Recognition of an FKBP domain by a nanobody

A hydrophobic pocket with a charged rim sets a binder two chemical tasks. It must bury nonpolar side chains in the cavity, and it must accommodate the surrounding charges and backbone groups, which would otherwise be solvated by water. The PPIase FKBP-type domain of FK506-binding protein 2 from Yarrowia lipolytica presented such a site to a nanobody.

Target sequence: GDTVSVHYTGKLEDGTVFDSSVERGQPIQFPLGTGRVIPGWDQGILGMCVGEKRKLTIPPHLAYGKQGAGRVIPPDSTLIFTTELVSID

Starting nanobody: EVQLVESGGGLVQAGGSLRLSCAASGFTVRLYHMGWYRQAPGKQRVVVASISFLGNTDYPDSVKGRFTISRDNAKNTVYLQMNSLKPEDTAVYYCAKTDIVFRPYVHWGQGTQVTVSS

All structures and binding effects described here were predicted by computation, and none was measured. Residues are numbered sequentially along each chain, not by an antibody scheme.

In the starting model, the binder's CDR3 placed Ile100, Val101 and Phe102 among the target's aromatic and aliphatic side chains. CDR1 and CDR2 met the rim around target Glu23 and Arg24, while CDR2 and the framework flanked the target loop bearing Arg71. Each mutant was made from, and compared with, the best design up to that point, called the template. Substitutions always refer to the binder.

(1) L54R replaced a CDR2 leucine that only grazed target Val17. Predicted binding improved, and the mutant became the template. The arginine lay against Val17 and formed a salt bridge with target Glu23. Its long aliphatic stem and charged tip probably suited a spot where nonpolar surface adjoined a carboxylate.

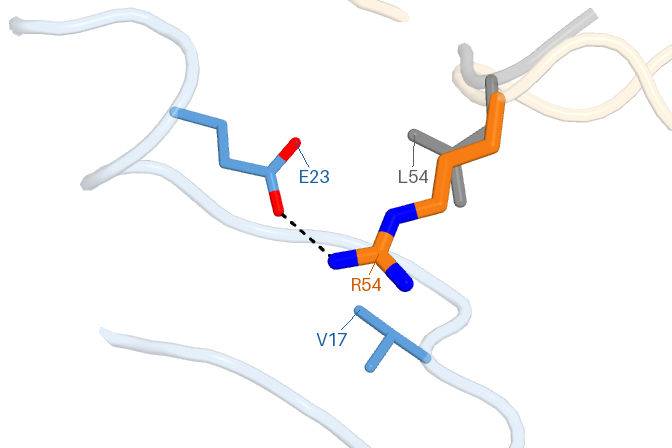
L54R beside target Val17 and Glu23, with the old side chain in gray, the new one in orange and target residues in blue. Throughout, dashed lines are the polar contacts of just the one model drawn; the description keeps to bonds found in a majority of the models.

(2) Y105F removed the hydroxyl from a CDR3 tyrosine that rested on target Tyr64 and Ala69 and hydrogen-bonded to the backbone of Gly70. With this substitution, the binder was expected to track the template closely, and Tyr105 was kept. Phenylalanine touched the same residues without the hydrogen bond, suggesting that the ring supplied most of what this position contributed.

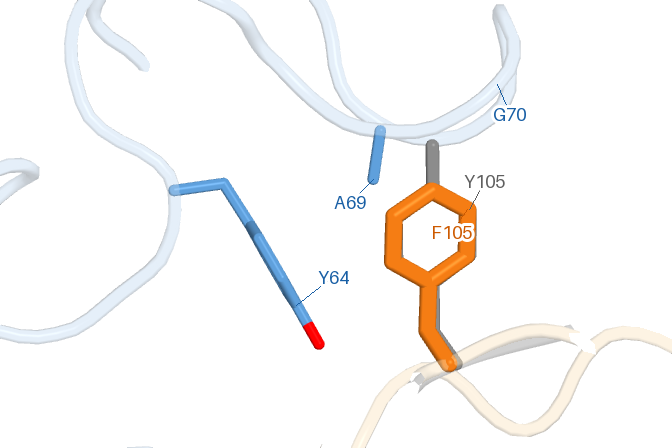
Y105F with target Tyr64, Ala69 and Gly70.

(3) F53I exchanged a CDR2 ring that spread across target Val17, Phe18, Asp19, Ser20 and Glu23. In the predictions, the mutant looked neither better nor worse than the template, which was retained. Isoleucine reached only Asp19, while binder Val47 gained contact with target Gly70. The ring's broad footprint apparently overstated its energetic worth.

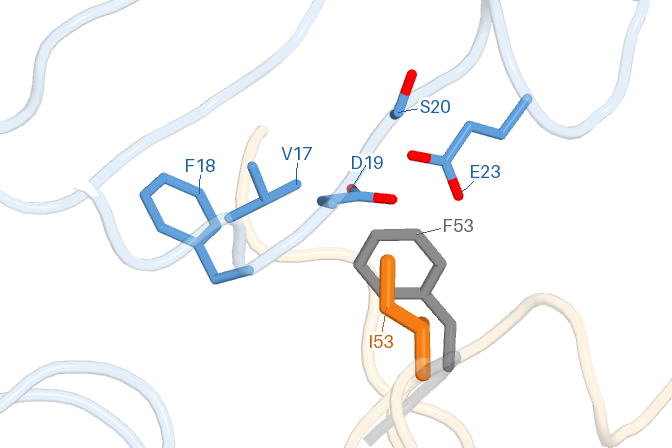
F53I with target Val17, Phe18, Asp19, Ser20 and Glu23.

(4) D58N neutralized a CDR2 aspartate that formed a salt bridge with target Arg71. It seemed to leave computed affinity lower and was set aside. Asparagine still hydrogen-bonded to Arg71. Because the amide and the acid are nearly the same size, the loss most likely reflected the missing charge.

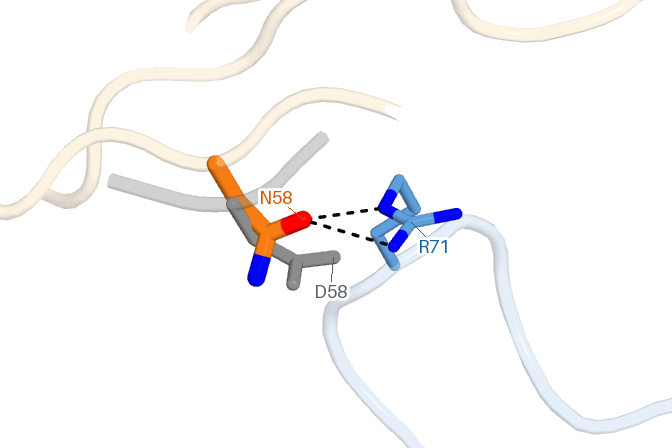
D58N with target Arg71.

(5) H33V+R103W altered a CDR1 histidine touching target Val72 and a CDR3 arginine that lay along target Val37, Ile38 and Pro39, its backbone hydrogen-bonded to that of Arg36. The mutant was predicted to hold the target more loosely than the template did and was dropped. Val33 only brushed target Phe18 and Val72. Trp103 kept the backbone bond but traded contact with Val37 for target Tyr64. Either substitution could have been responsible.

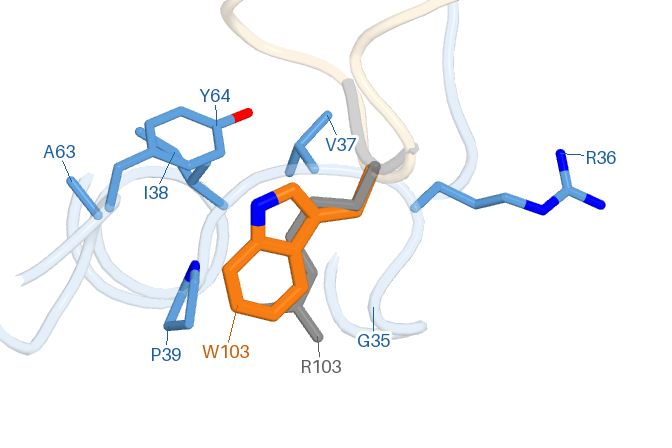
R103W with target Arg36, Val37, Ile38, Pro39 and Tyr64.

(6) R54P replaced the arginine that touched target Val17 and paired with Glu23. Modelled binding deteriorated, so Arg54 stayed. Proline made no persistent contact with the target, and although binder Asp99 no longer sat near the like-charged target Asp19, that did not compensate. As with leucine, the absent salt bridge offered a likely explanation, and proline may also have constrained the loop.

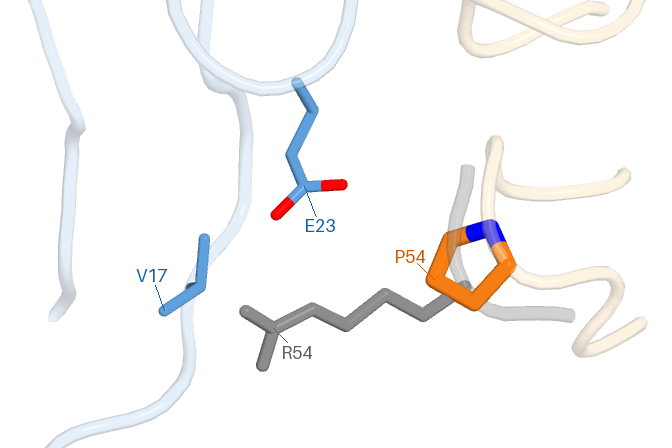
R54P with target Val17 and Glu23.

(7) R103P+Y105F changed the arginine running along target Arg36 to Pro39 and the tyrosine beside target Tyr64, Ala69 and Gly70. With both included, the binder was predicted to underperform the template by a wide margin, and the pair was rejected. No reliable binding geometry emerged, so new contacts could not be assigned. Since Y105F alone had been tolerated, suspicion fell on proline, which lacks an amide hydrogen and could have broken the backbone pairing with Arg36.

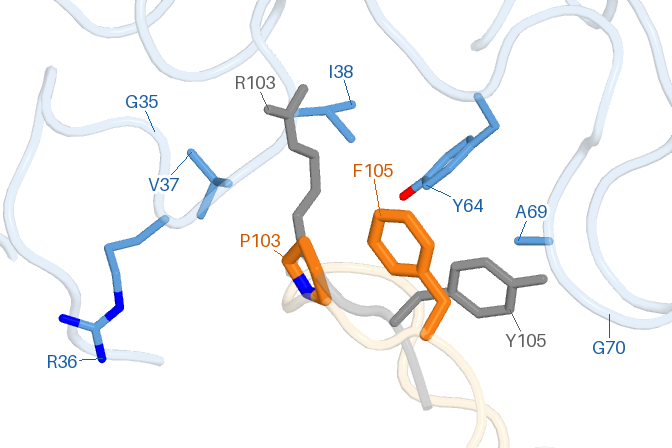
R103P+Y105F with target Arg36, Val37, Ile38, Tyr64, Ala69 and Gly70.

(8) H33N substituted the histidine that leaned on target Val72. This mutant looked like a better binder in the predictions and became the template. Asparagine kept the Val72 contact and hydrogen-bonded to the backbone of target Phe18. Elsewhere, binder Val47 met target Gly70, binder Ser50 bonded to the backbone of target Arg71, and binder Asp58 settled against that arginine. A smaller polar residue may have let this face seat more closely.

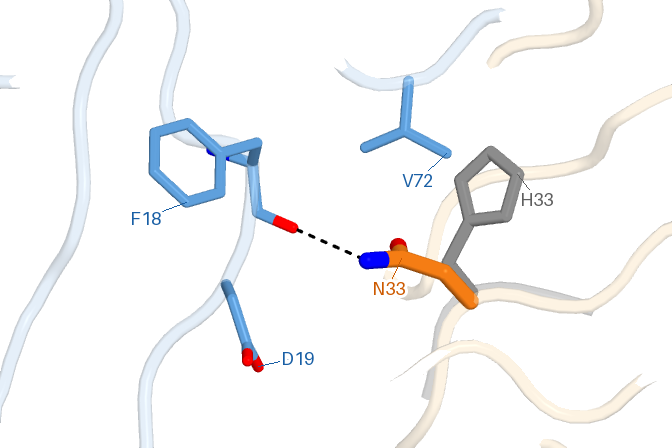
H33N with target Phe18, Asp19 and Val72.

(9) N33T replaced that asparagine, with its bond to target Phe18 and its contact with Val72. It appeared to leave predicted affinity where it was, and Asn33 was retained. Threonine scarcely reached either residue, and binder Ser50 and Asp58 lost their newly gained contacts with target Arg71. The advantage over histidine therefore probably owed more to compact, polar character than to any particular hydrogen bond.

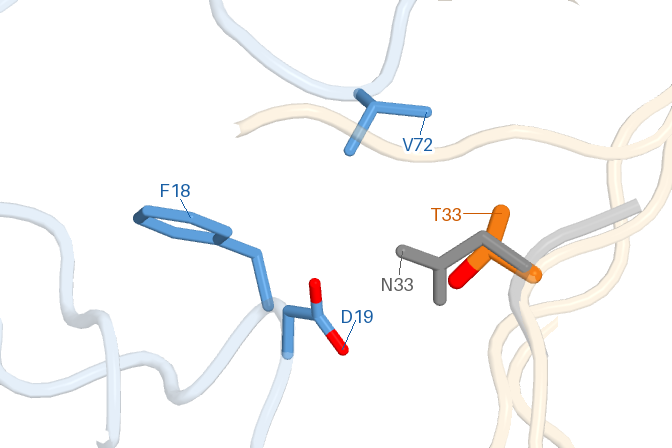
N33T with target Phe18, Asp19 and Val72.

(10) Y32D put an acid in place of a CDR1 tyrosine that lay against target Arg24. The modelled binder held the target far more loosely than the template did, and Tyr32 stayed. Aspartate formed a salt bridge with Arg24, but binder Asn33 lost target Val72 and binder Ser50 lost its bond to target Arg71. An ion pair, which carries a desolvation cost, was apparently a poor exchange for an aromatic ring against this arginine.

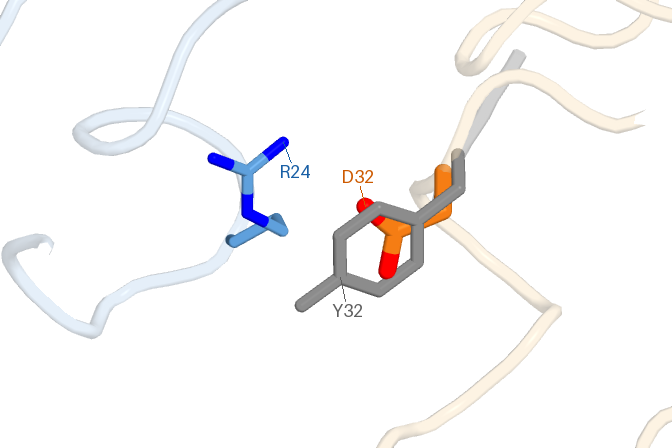
Y32D with target Arg24.

(11) S50D replaced the CDR2 serine bonded to the backbone of target Arg71. Predicted binding remained comparable, and the template was unchanged. Aspartate made only glancing contact with Arg71 and formed no salt bridge. Neighbouring contacts with that target loop loosened, while binder Ile100 gained target Tyr64, so the changes may have offset one another.

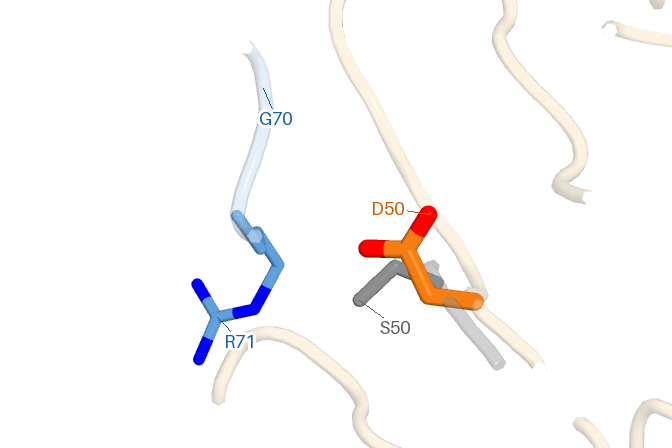
S50D with target Gly70 and Arg71.

(12) V101P altered the CDR3 valine nestled among target Tyr8, Ile28, Val37, Trp41 and Phe81, its backbone bonded to that of Ile38. Carrying proline, the binder was expected to keep pace with the template, and Val101 was kept. Proline lost Phe81 but preserved the backbone bond, touched Ile38 and bonded through its backbone to target Tyr64. The backbone of binder Ile100 switched from Tyr64 to Tyr8. The pocket seemed to accept either compact hydrocarbon.

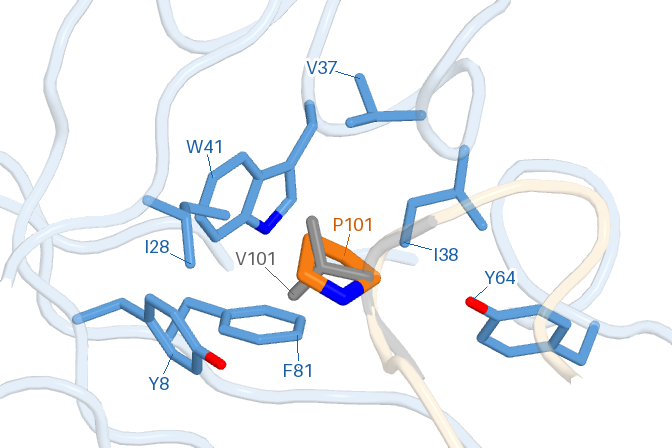
V101P with target Tyr8, Ile28, Val37, Ile38, Trp41, Tyr64 and Phe81.

(13) I100T introduced a hydroxyl where isoleucine had touched target Phe18, Val72 and Ile73 and bonded through its backbone to Tyr64. By prediction the mutant looked like a worse binder than the template, and it was not adopted. Threonine gained a hydrogen bond to target Asp19 but lost Val72, and binder Ser50 released target Arg71. The new polar contact probably failed to repay the loss of buried nonpolar surface.

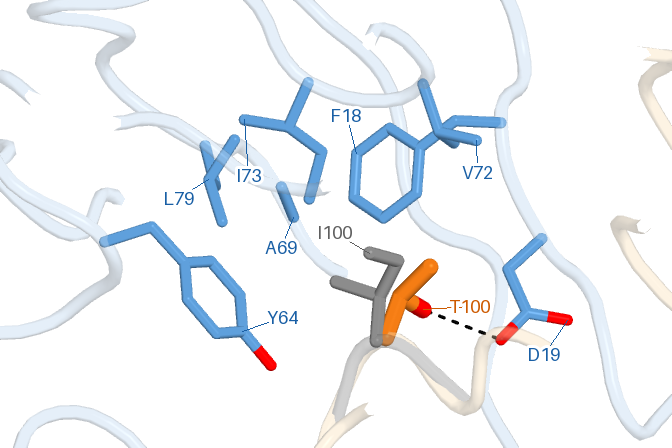
I100T with target Phe18, Asp19, Tyr64, Val72 and Ile73.

(14) N33W+R103L replaced the asparagine between target Phe18 and Val72 and the arginine along target Arg36 to Pro39. The pair seemed to leave computed affinity lower and was discarded. Tryptophan reproduced the asparagine's contacts, while leucine kept the backbone bond and exchanged Pro39 for target Tyr64. Binder Val47 and Ser50 lost their respective contacts with target Gly70 and Arg71. Bulk at position 33 or loss of the arginine could have been the cause.

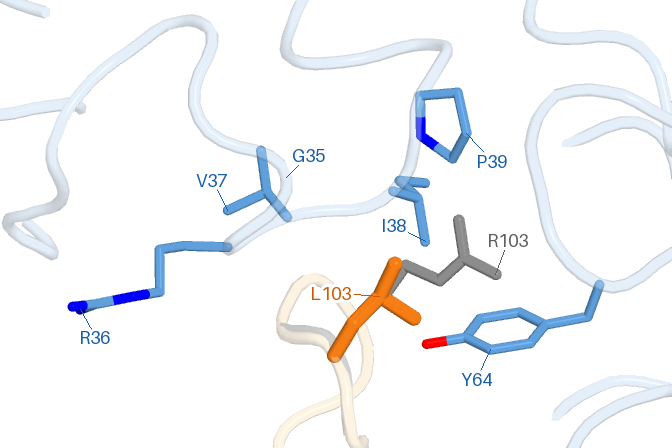
R103L with target Arg36, Val37, Ile38, Pro39 and Tyr64.

(15) L31Y enlarged a CDR1 leucine resting on target Arg24. The mutant was predicted to hold the target about as tightly as the template did, so Leu31 remained. Tyrosine kept that contact and extended to target Glu23, but extra coverage at this edge of the site apparently added little.

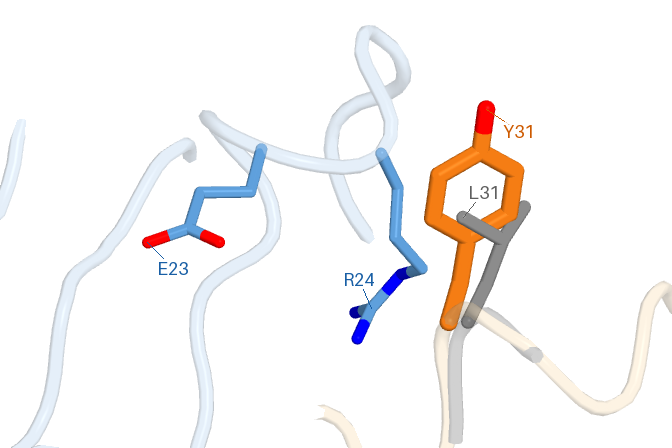
L31Y with target Glu23 and Arg24.

(16) D58E lengthened the aspartate that lay against target Arg71 and formed a salt bridge with it. Computed binding remained comparable, and Asp58 was kept. Glutamate still touched Arg71, though without the salt bridge. Taken with D58N, this suggested that a negative charge near the arginine mattered more than an exact pairing geometry.

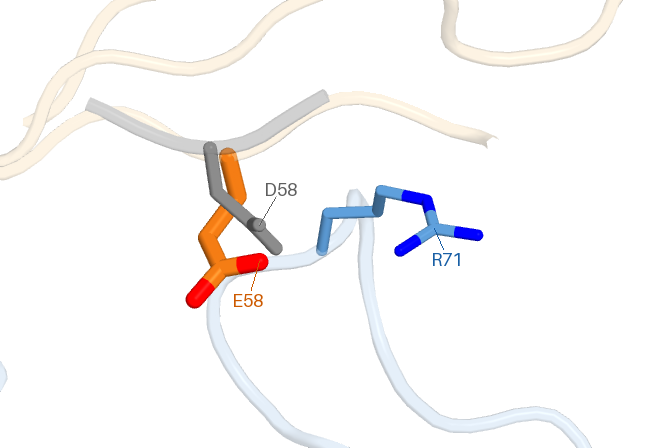
D58E with target Arg71.

(17) N33H+Y105L changed the asparagine contacting target Phe18 and Val72 and the tyrosine contacting target Tyr64, Ala69 and Gly70. With both present, the binder was expected to fall far short of the template, and neither was carried forward. Histidine kept the asparagine's contacts, leucine lost the Gly70 bond, and binder Val47, Ser50 and Pro60 gave up contacts with target Gly70 or Arg71. Histidine had already fared worse than asparagine, and removing the aromatic ring at 105 may have compounded the loss.

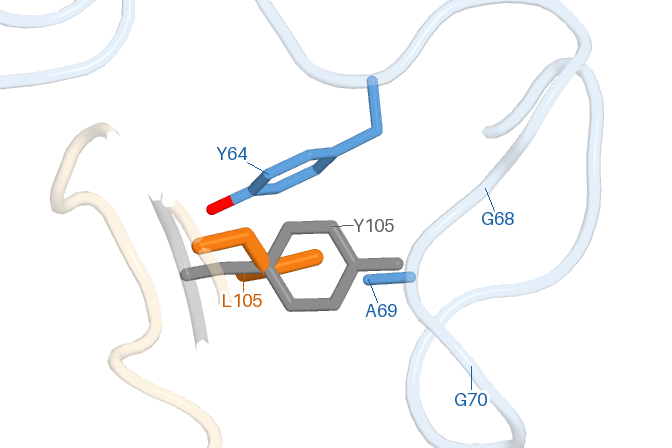
Y105L with target Tyr64, Gly68, Ala69 and Gly70.

(18) S50N+T98V replaced the serine bonded to the backbone of target Arg71 and a CDR3 threonine that only skimmed target Val72. The mutant looked like a better binder in the predictions and became the template. Asn50 bonded instead to the backbone of target Gly70, while Val98 remained at the fringe of Val72. Binder Ile100 gained contact with target Tyr64, although binder Asn33 and Asp58 lost some packing. The shifted hydrogen bond or an effect of valine on CDR3 shape might have helped, but neither substitution was tested alone.

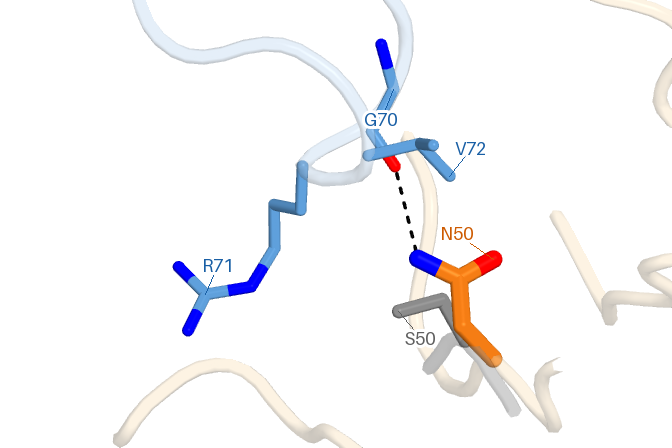
S50N with target Gly70, Arg71 and Val72.

The best design overall carried H33N+S50N+L54R+T98V. It was predicted to bind far better than the starting nanobody, and its interface was modelled with confidence.

Final nanobody: EVQLVESGGGLVQAGGSLRLSCAASGFTVRLYNMGWYRQAPGKQRVVVANISFRGNTDYPDSVKGRFTISRDNAKNTVYLQMNSLKPEDTAVYYCAKVDIVFRPYVHWGQGTQVTVSS

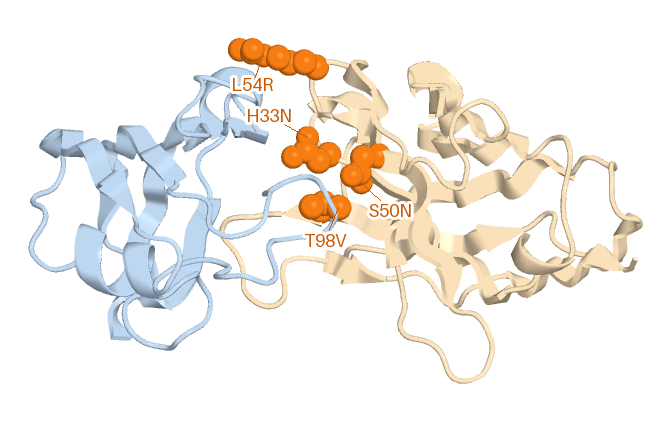
The final complex, with the target in pale blue, the binder in pale orange and side chains that differ from the start as orange spheres.

For this target, the predictions favored a nonpolar CDR3 core, with isoleucine over threonine at binder position 100 and a compact valine or proline at 101, beside Phe102, which was never varied. They favored flanking it with an aromatic ring at 105 and with Arg103 paired to the target backbone, although that arginine was replaced only in double mutants. At the rim they preferred tyrosine at 32, a small polar residue at 33, arginine at 54 facing target Glu23, an acid at 58 facing target Arg71, and Asn50 together with Val98. Binder positions 31 and 53 tolerated the alternatives tried. The predictions disfavored neutralizing 58, placing proline at 54 and probably at 103, and trading the packing of Tyr32 or Ile100 for a new polar bond.